The target is a DUF3127 domain-containing protein from Bacteroidales. Its binding site is made mostly of beta strands, with a few adjoining loops, and exposes a mix of aromatic and charged side chains.

Target sequence: MEIKGRIIHVLPLQEGVSKAGNPWKKQEYVLETEEQYPRKVCFNLFGDKVDQYPAAIGDDVTVSFDLESREFNGRWYTDVRAWKIEKSAPAAQAVPDMPPMPNDIPPFPPAPAAPDLAPSSTDDLPF

The starting design is a 63-residue helical minibinder: GDEEFEEAFERIGRKAGENEEAFRLAASFYIPWRDMSPKEREEFRDILESVEEKVEKMVRQEQ

In silico complex, binder last:
Amino acid sequence: MEIKGRIIHVLPLQEGVSKAGNPWKKQEYVLETEEQYPRKVCFNLFGDKVDQYPAAIGDDVTVSFDLESREFNGRWYTDVRAWKIEKSAPAAQAVPDMPPMPNDIPPFPPAPAAPDLAPSSTDDLPF
Amino acid sequence: GDEEFEEAFERIGRKAGENEEAFRLAASFYIPWRDMSPKEREEFRDILESVEEKVEKMVRQEQ
Repeated sequence: MEIKGRIIHVLPLQEGVSKAGNPWKKQEYVLETEEQYPRKVCFNLFGDKVDQYPAAIGDDVTVSFDLESREFNGRWYTDVRAWKIEKSAPAAQAVPDMPPMPNDIPPFPPAPAAPDLAPSSTDDLPF
Repeated sequence: GDEEFEEAFERIGRKAGENEEAFRLAASFYIPWRDMSPKEREEFRDILESVEEKVEKMVRQEQ
């Protein structure tokens, strides 16, 4: 399933490291749709997907996700688990000075991440 | 086996109680664990202990 909208919240990252040194993480986001009556959807990325698909407030995205519910401890919980986030071009006349696209990363690196991954060349400037 | 994980999740769910953030965290691990391979489940035991500690901290901080 897919949904389009704008990221309006980045919830606190939930993470830990097991005694054997195995990390785990879950990042939740809230997306608002661009409808006449906007709807909000909270979804999560799990594990390696958290690092593979960074997103920031204000990003226009298409989120690919699965829905699964289970009864857990007497309550039904529905997981909205994203497995892909694609960044949309902003409204037309977006700044055209960021052309390069990585394979498995969103076309633009607009996330306000630390600028230490690729400091030059492919125009992956954090600011 | 499966009973080990079900008992651990039941315990963690009780610890989460009415704390919705802690409950959602525990449930987010509960849903996919059945689909894990045997290798993934070996690592998951240690991860689940860390998740339980996180749930406990979340509940304690809300109090």

All structures and effects here come from computer modelling, and none has been checked by experiment. Each trial edits the template, meaning the best design so far, and is judged against it.

Q: What happens with R24V and S28F, both in the binder's second helix?

A: Computed binding goes down. In the template, R24 forms a salt bridge with target E28 and lies against target Y77, while S28 hydrogen-bonds to target K26. Valine and phenylalanine cannot make those polar side-chain contacts, but the edited binder has no reliable modelled placement, so its new contacts are unknown.

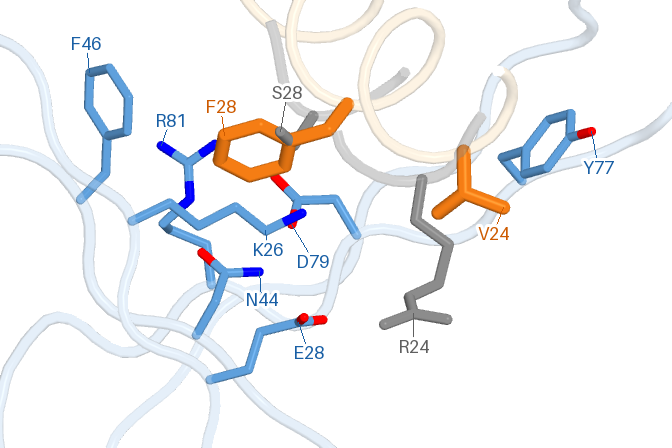
R24V and S28F near target K26, E28, Y77 and R81, with old side chains in gray, new ones in orange and target residues in blue. Each close-up shows one of several predicted models, with close polar atoms joined by dashes; the text goes by what most predictions agree on, which may be fewer bonds.

Q: How does S28F fare alongside I31Y and D46E?

A: Computed binding drops here too. Binder I31 normally nestles among target E68, R70, Y77 and D79, while D46, in the third helix, only grazes the target. Two new aromatic rings may crowd the interface, though the complex is again too uncertain to show it.

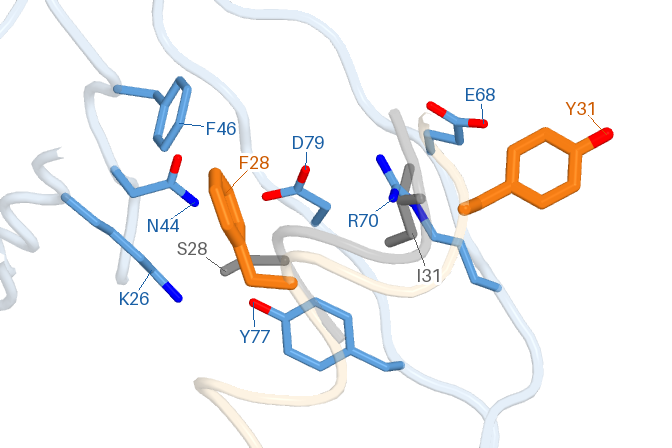
S28F and I31Y with target K26, E68, R70, Y77 and D79.

Q: What does P32M do in the second helix?

A: Computed binding goes up. The proline only brushes target R81, whereas methionine reaches target F46, and binder L25 and S28 pick up contacts with target K26 and Y77 respectively. A flexible nonpolar chain suits an exposed ring, and removing proline may also steady the helix. M32 joins the template.

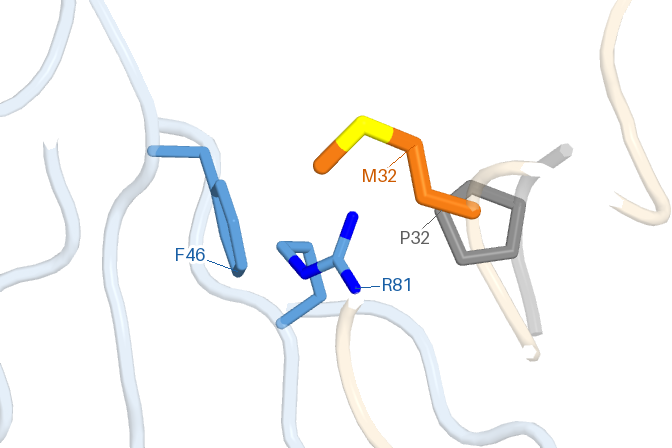
P32M with target F46 and R81.

Q: What about F9Q, in the first helix?

A: Computed binding falls sharply. Binder F9 rests on target F72. Glutamine still touches that ring and adds a hydrogen bond to target R70, but binder A26 loses F72 and binder E10 loses its backbone hydrogen bond with target N73. The phenylalanine probably supports the packing of this whole corner.

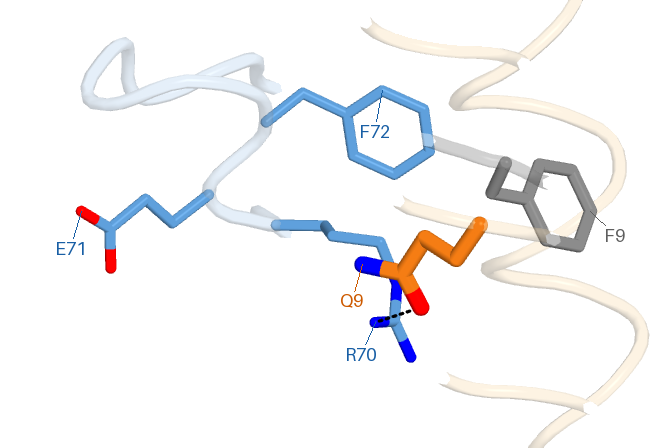
F9Q with target R70, E71 and F72.

Q: How do two histidines, E10H and I31H, affect the design?

A: They send computed binding far down. Binder H10 keeps the backbone hydrogen bond with target N73 and adds further contact there. H31 retains the isoleucine's neighbours and also reaches target S69. Lost contacts therefore do not explain the result, although a polar ring may fit position 31 less well than a branched hydrocarbon.

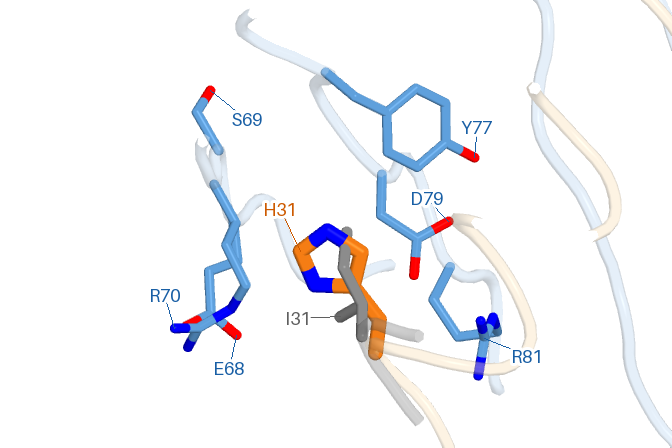
I31H among target E68, S69, R70, Y77 and D79.

Q: What comes of R24L with S28A?

A: Computed binding goes down steeply. Leucine gives up the salt bridge to target E28 and the contact with target Y77. Alanine stays against target K26 and F46, but lacks the hydroxyl through which serine bonds to target K26, Y77 and D79. Both edits strip polar partners from a charged patch, and either could be responsible.

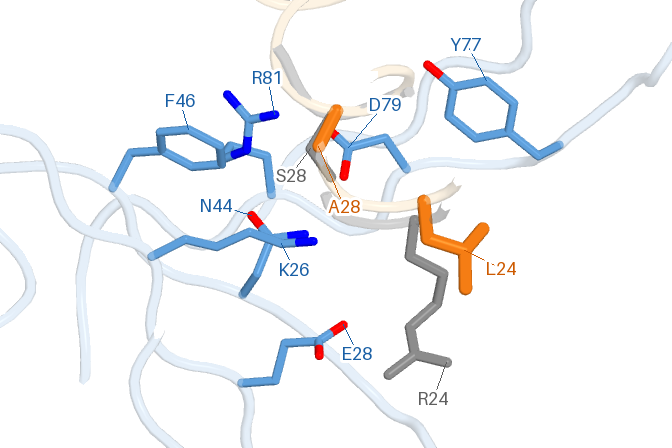
R24L and S28A with target K26, E28, F46, Y77 and D79.

Q: What is the effect of E21R, F29M and K57R together?

A: Computed binding rises. Binder E21 has no lasting contact, but arginine forms a salt bridge with target E28, hydrogen-bonds to the backbone of target P12 and lies along target Q14. M29 covers target W24 and F46 as phenylalanine did, and position 57 stays off the interface. Reversing the charge near E28 is the likeliest cause, though it is not tested alone. All three edits are carried forward.

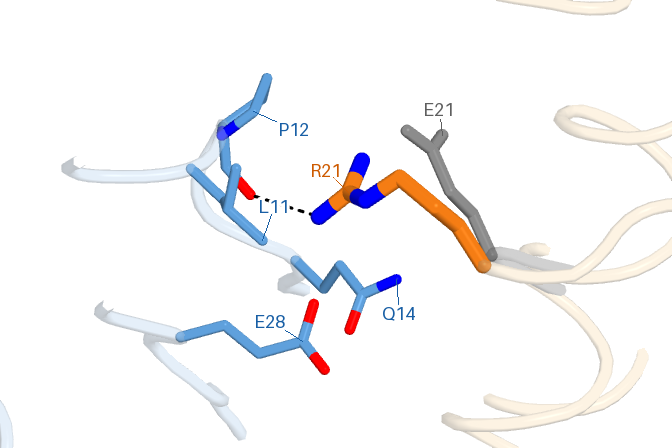
E21R with target L11, P12, Q14 and E28.

Q: Where do E10R and M29S leave the design?

A: With far lower computed binding. Binder R10 loses the backbone hydrogen bond with target N73. Serine at 29 no longer reaches target W24 and hardly meets target F46. A small polar residue plausibly leaves these rings poorly covered, but this trial cannot separate the two edits.

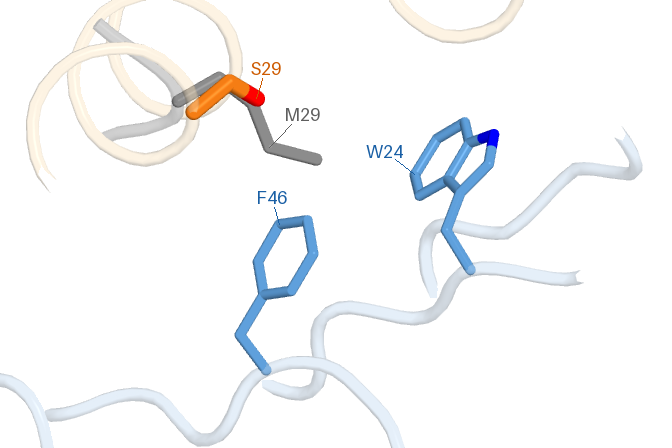
M29S with target W24 and F46.

Q: What does I31N do by itself?

A: Computed binding goes down. Asparagine hydrogen-bonds to target R70, but loses the isoleucine's packing against target E68 and D79. Charged side chains have hydrocarbon stems, and isoleucine seems to fit among them better, which is consistent with the tyrosine and histidine trials.

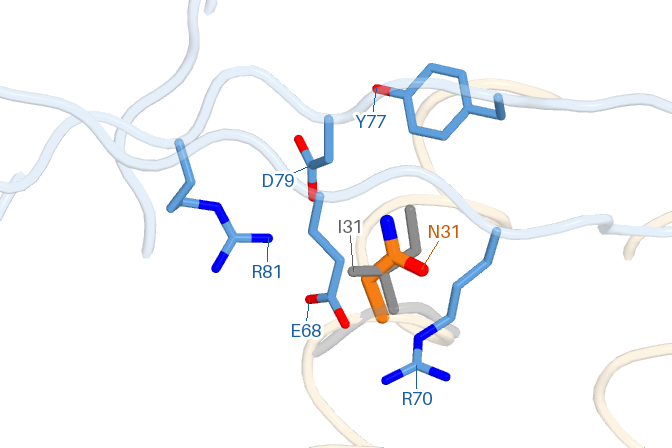
I31N with target E68, R70, Y77 and D79.

Q: How does the binder respond to R24F, A26F and R34Q?

A: Computed binding takes a large fall. Binder F24 keeps target Y77 but forfeits the salt bridge to target E28, and Q34 largely withdraws from target R70. F26 touches target F72 as alanine did, while binder F9 loses that ring, perhaps pushed aside. Any of these could contribute.

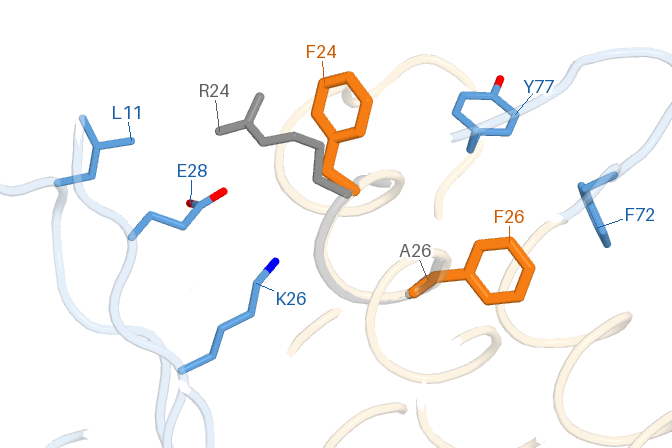
R24F and A26F with target K26, E28, F72 and Y77.

Q: What if the edits are R24N and S28D?

A: Computed binding is much lower. The short asparagine loses the salt bridge to target E28 and scarcely reaches target Y77. Aspartate gains a salt bridge with target K26, but puts a negative charge beside target D79, which accepted a hydrogen bond from serine. Polarity alone appears insufficient at this pair of positions.

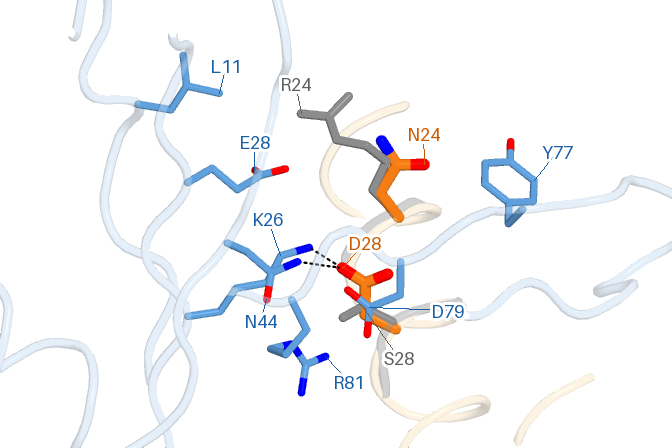
R24N and S28D with target K26, E28, Y77 and D79.

Q: What follows from R34L and K54Y?

A: Computed binding goes up. Leucine keeps the contact with target R70 without setting one positive charge against another. In the third helix, tyrosine lies on target Q14 and W24 as lysine did, now with a broad aromatic face. Less repulsion and better packing are both plausible reasons, and both edits enter the template.

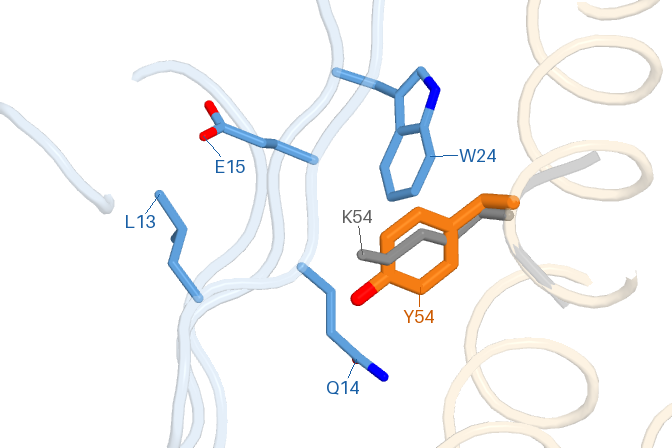
K54Y with target L13, Q14, E15 and W24.

Q: How do R21K and I47R turn out?

A: Computed binding declines. Despite keeping the charge, lysine loses the arginine's bonds to target P12, Q14 and E28. Binder R47 retains the isoleucine's contacts with target N22 and W24 and adds a hydrogen bond to the backbone of target P23. The losses at 21 are the more visible change, but a charge beside the tryptophan could also cost something.

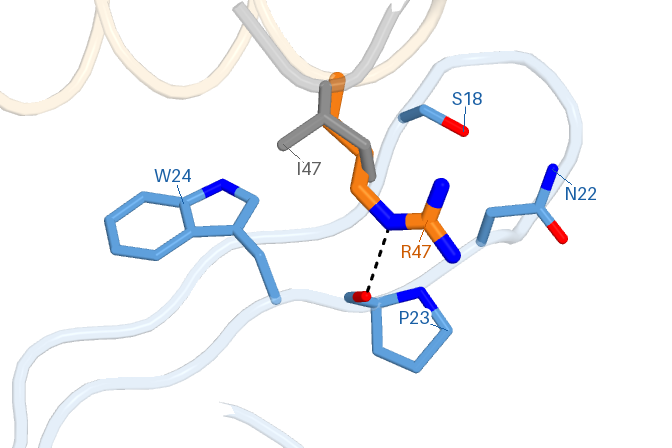
I47R with target S18, N22, P23 and W24.

Q: What do L25D, M32I and D35N do in combination?

A: They bring computed binding down a long way. Binder L25 packs against target Q14, W24 and K26, whereas aspartate trades that for a hydrogen bond to Q14 and sits near the like charge of target E28. I32 keeps target F46 and adds target K26 and R81, while N35 replaces repulsion from target E68 with a hydrogen bond. Those two look harmless, making L25D the main suspect.

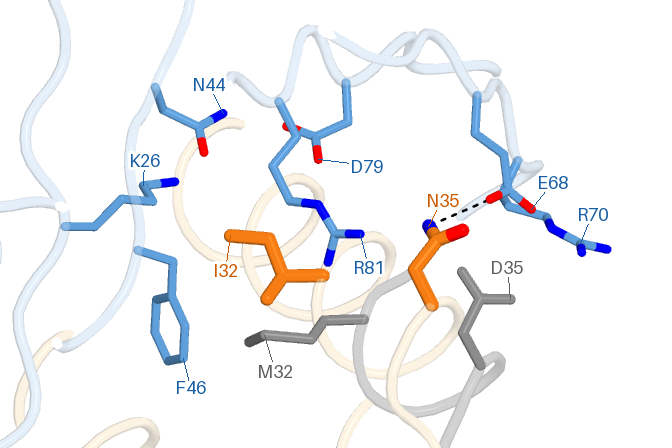
M32I and D35N with target K26, F46, E68 and R81.

Q: What happens with E10R, F23Q and Y54F?

A: Computed binding holds about level, and the template stays. Binder R10 leaves target N73, Q23 swaps packing on target F72, N73 and R75 for a hydrogen bond to N73, and F54 keeps the tyrosine's contacts. Binder R21 also loses target P12 and a hydrogen bond with Q14. The contacts do not explain why so much is tolerated, but the result points to M29S as the likelier culprit in the earlier E10R trial.

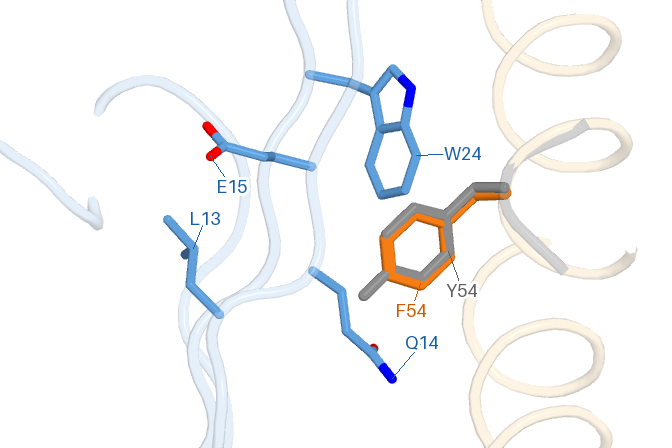
Y54F with target L13, Q14, E15 and W24.

Q: And R21K paired with S28Q?

A: Computed binding goes down heavily. Binder K21 again just skims target Q14. Glutamine hydrogen-bonds to target K26 and E28 in place of the serine's partners, target D79 and R81, while binder R24 loses its packing on target Y77 and L25 slips off target W24. The longer side chain may disturb its neighbours, adding to any cost of the lysine.

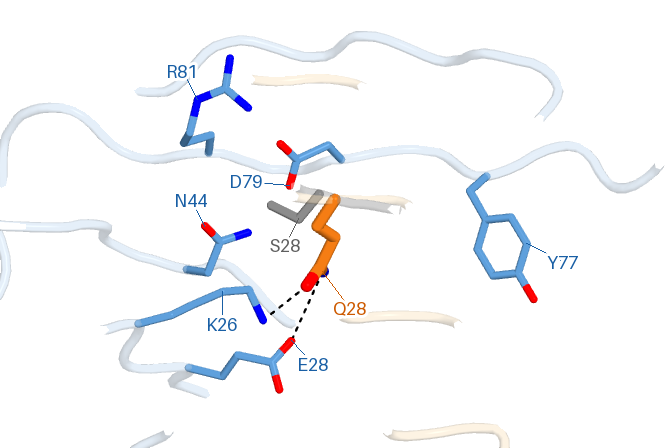
S28Q with target K26, E28, D79 and R81.

Q: What does the charge reversal E7R do in the first helix?

A: Computed binding is essentially unchanged. Neither glutamate nor arginine makes a persistent contact with the target here, so the charge probably has little to act on. The edit is not kept.

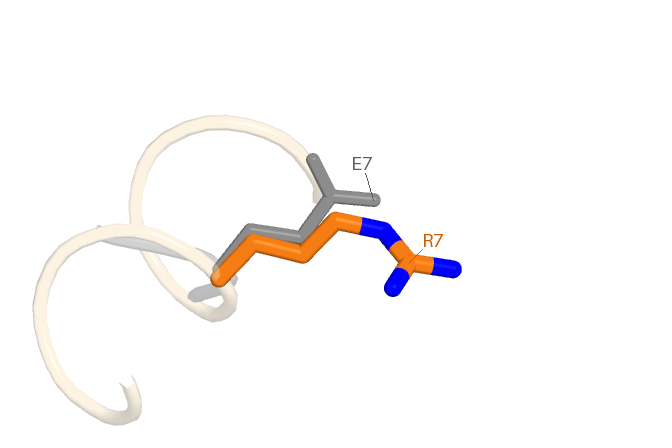
E7R, with no target residue near enough to be drawn.

The best design overall carries E21R, F29M, P32M, R34L, K54Y and K57R. Its computed binding is far above that of the start, and its interface is modelled with confidence.

Final sequence: GDEEFEEAFERIGRKAGENERAFRLAASMYIMWLDMSPKEREEFRDILESVEEYVERMVRQEQ

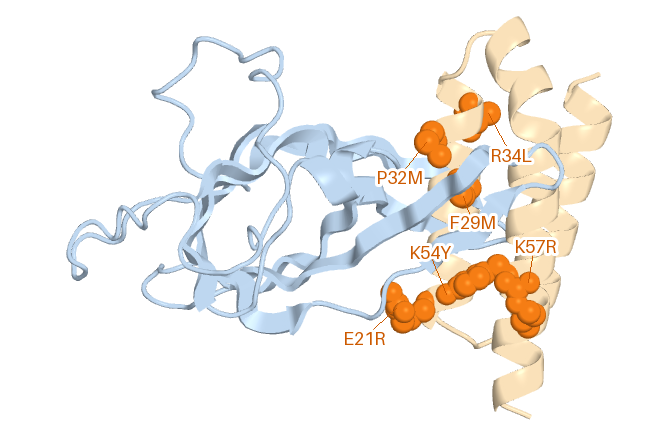
The final complex, with the target in pale blue, the binder in pale orange and side chains that differ from the start as orange spheres.

For this target, the predictions favor a binder whose second helix covers the exposed aromatic rings with nonpolar side chains. L25 and M29 meet target W24, helped by I47, V51 and an aromatic residue at 54 from the third helix, while M29 and M32 meet target F46. Binder A26, A27 and Y30 lie on target F72. Phenylalanine is preferred to glutamine at 9, even though it makes no steady target contact in the final model. Isoleucine at 31 and leucine at 34 suit the area around target R70.

On the polar side, the predictions favor arginines at 21 and 24, both paired with target E28, and a small serine at 28 bonding to target D79 and R81. Every trial replacing one of these lowers computed binding, though always with other edits present. They argue against acidic side chains facing target E28 or D79, bulk at 28, and giving up nonpolar packing at 9, 25, 29 or 31 for a polar side chain, even one that gains a hydrogen bond.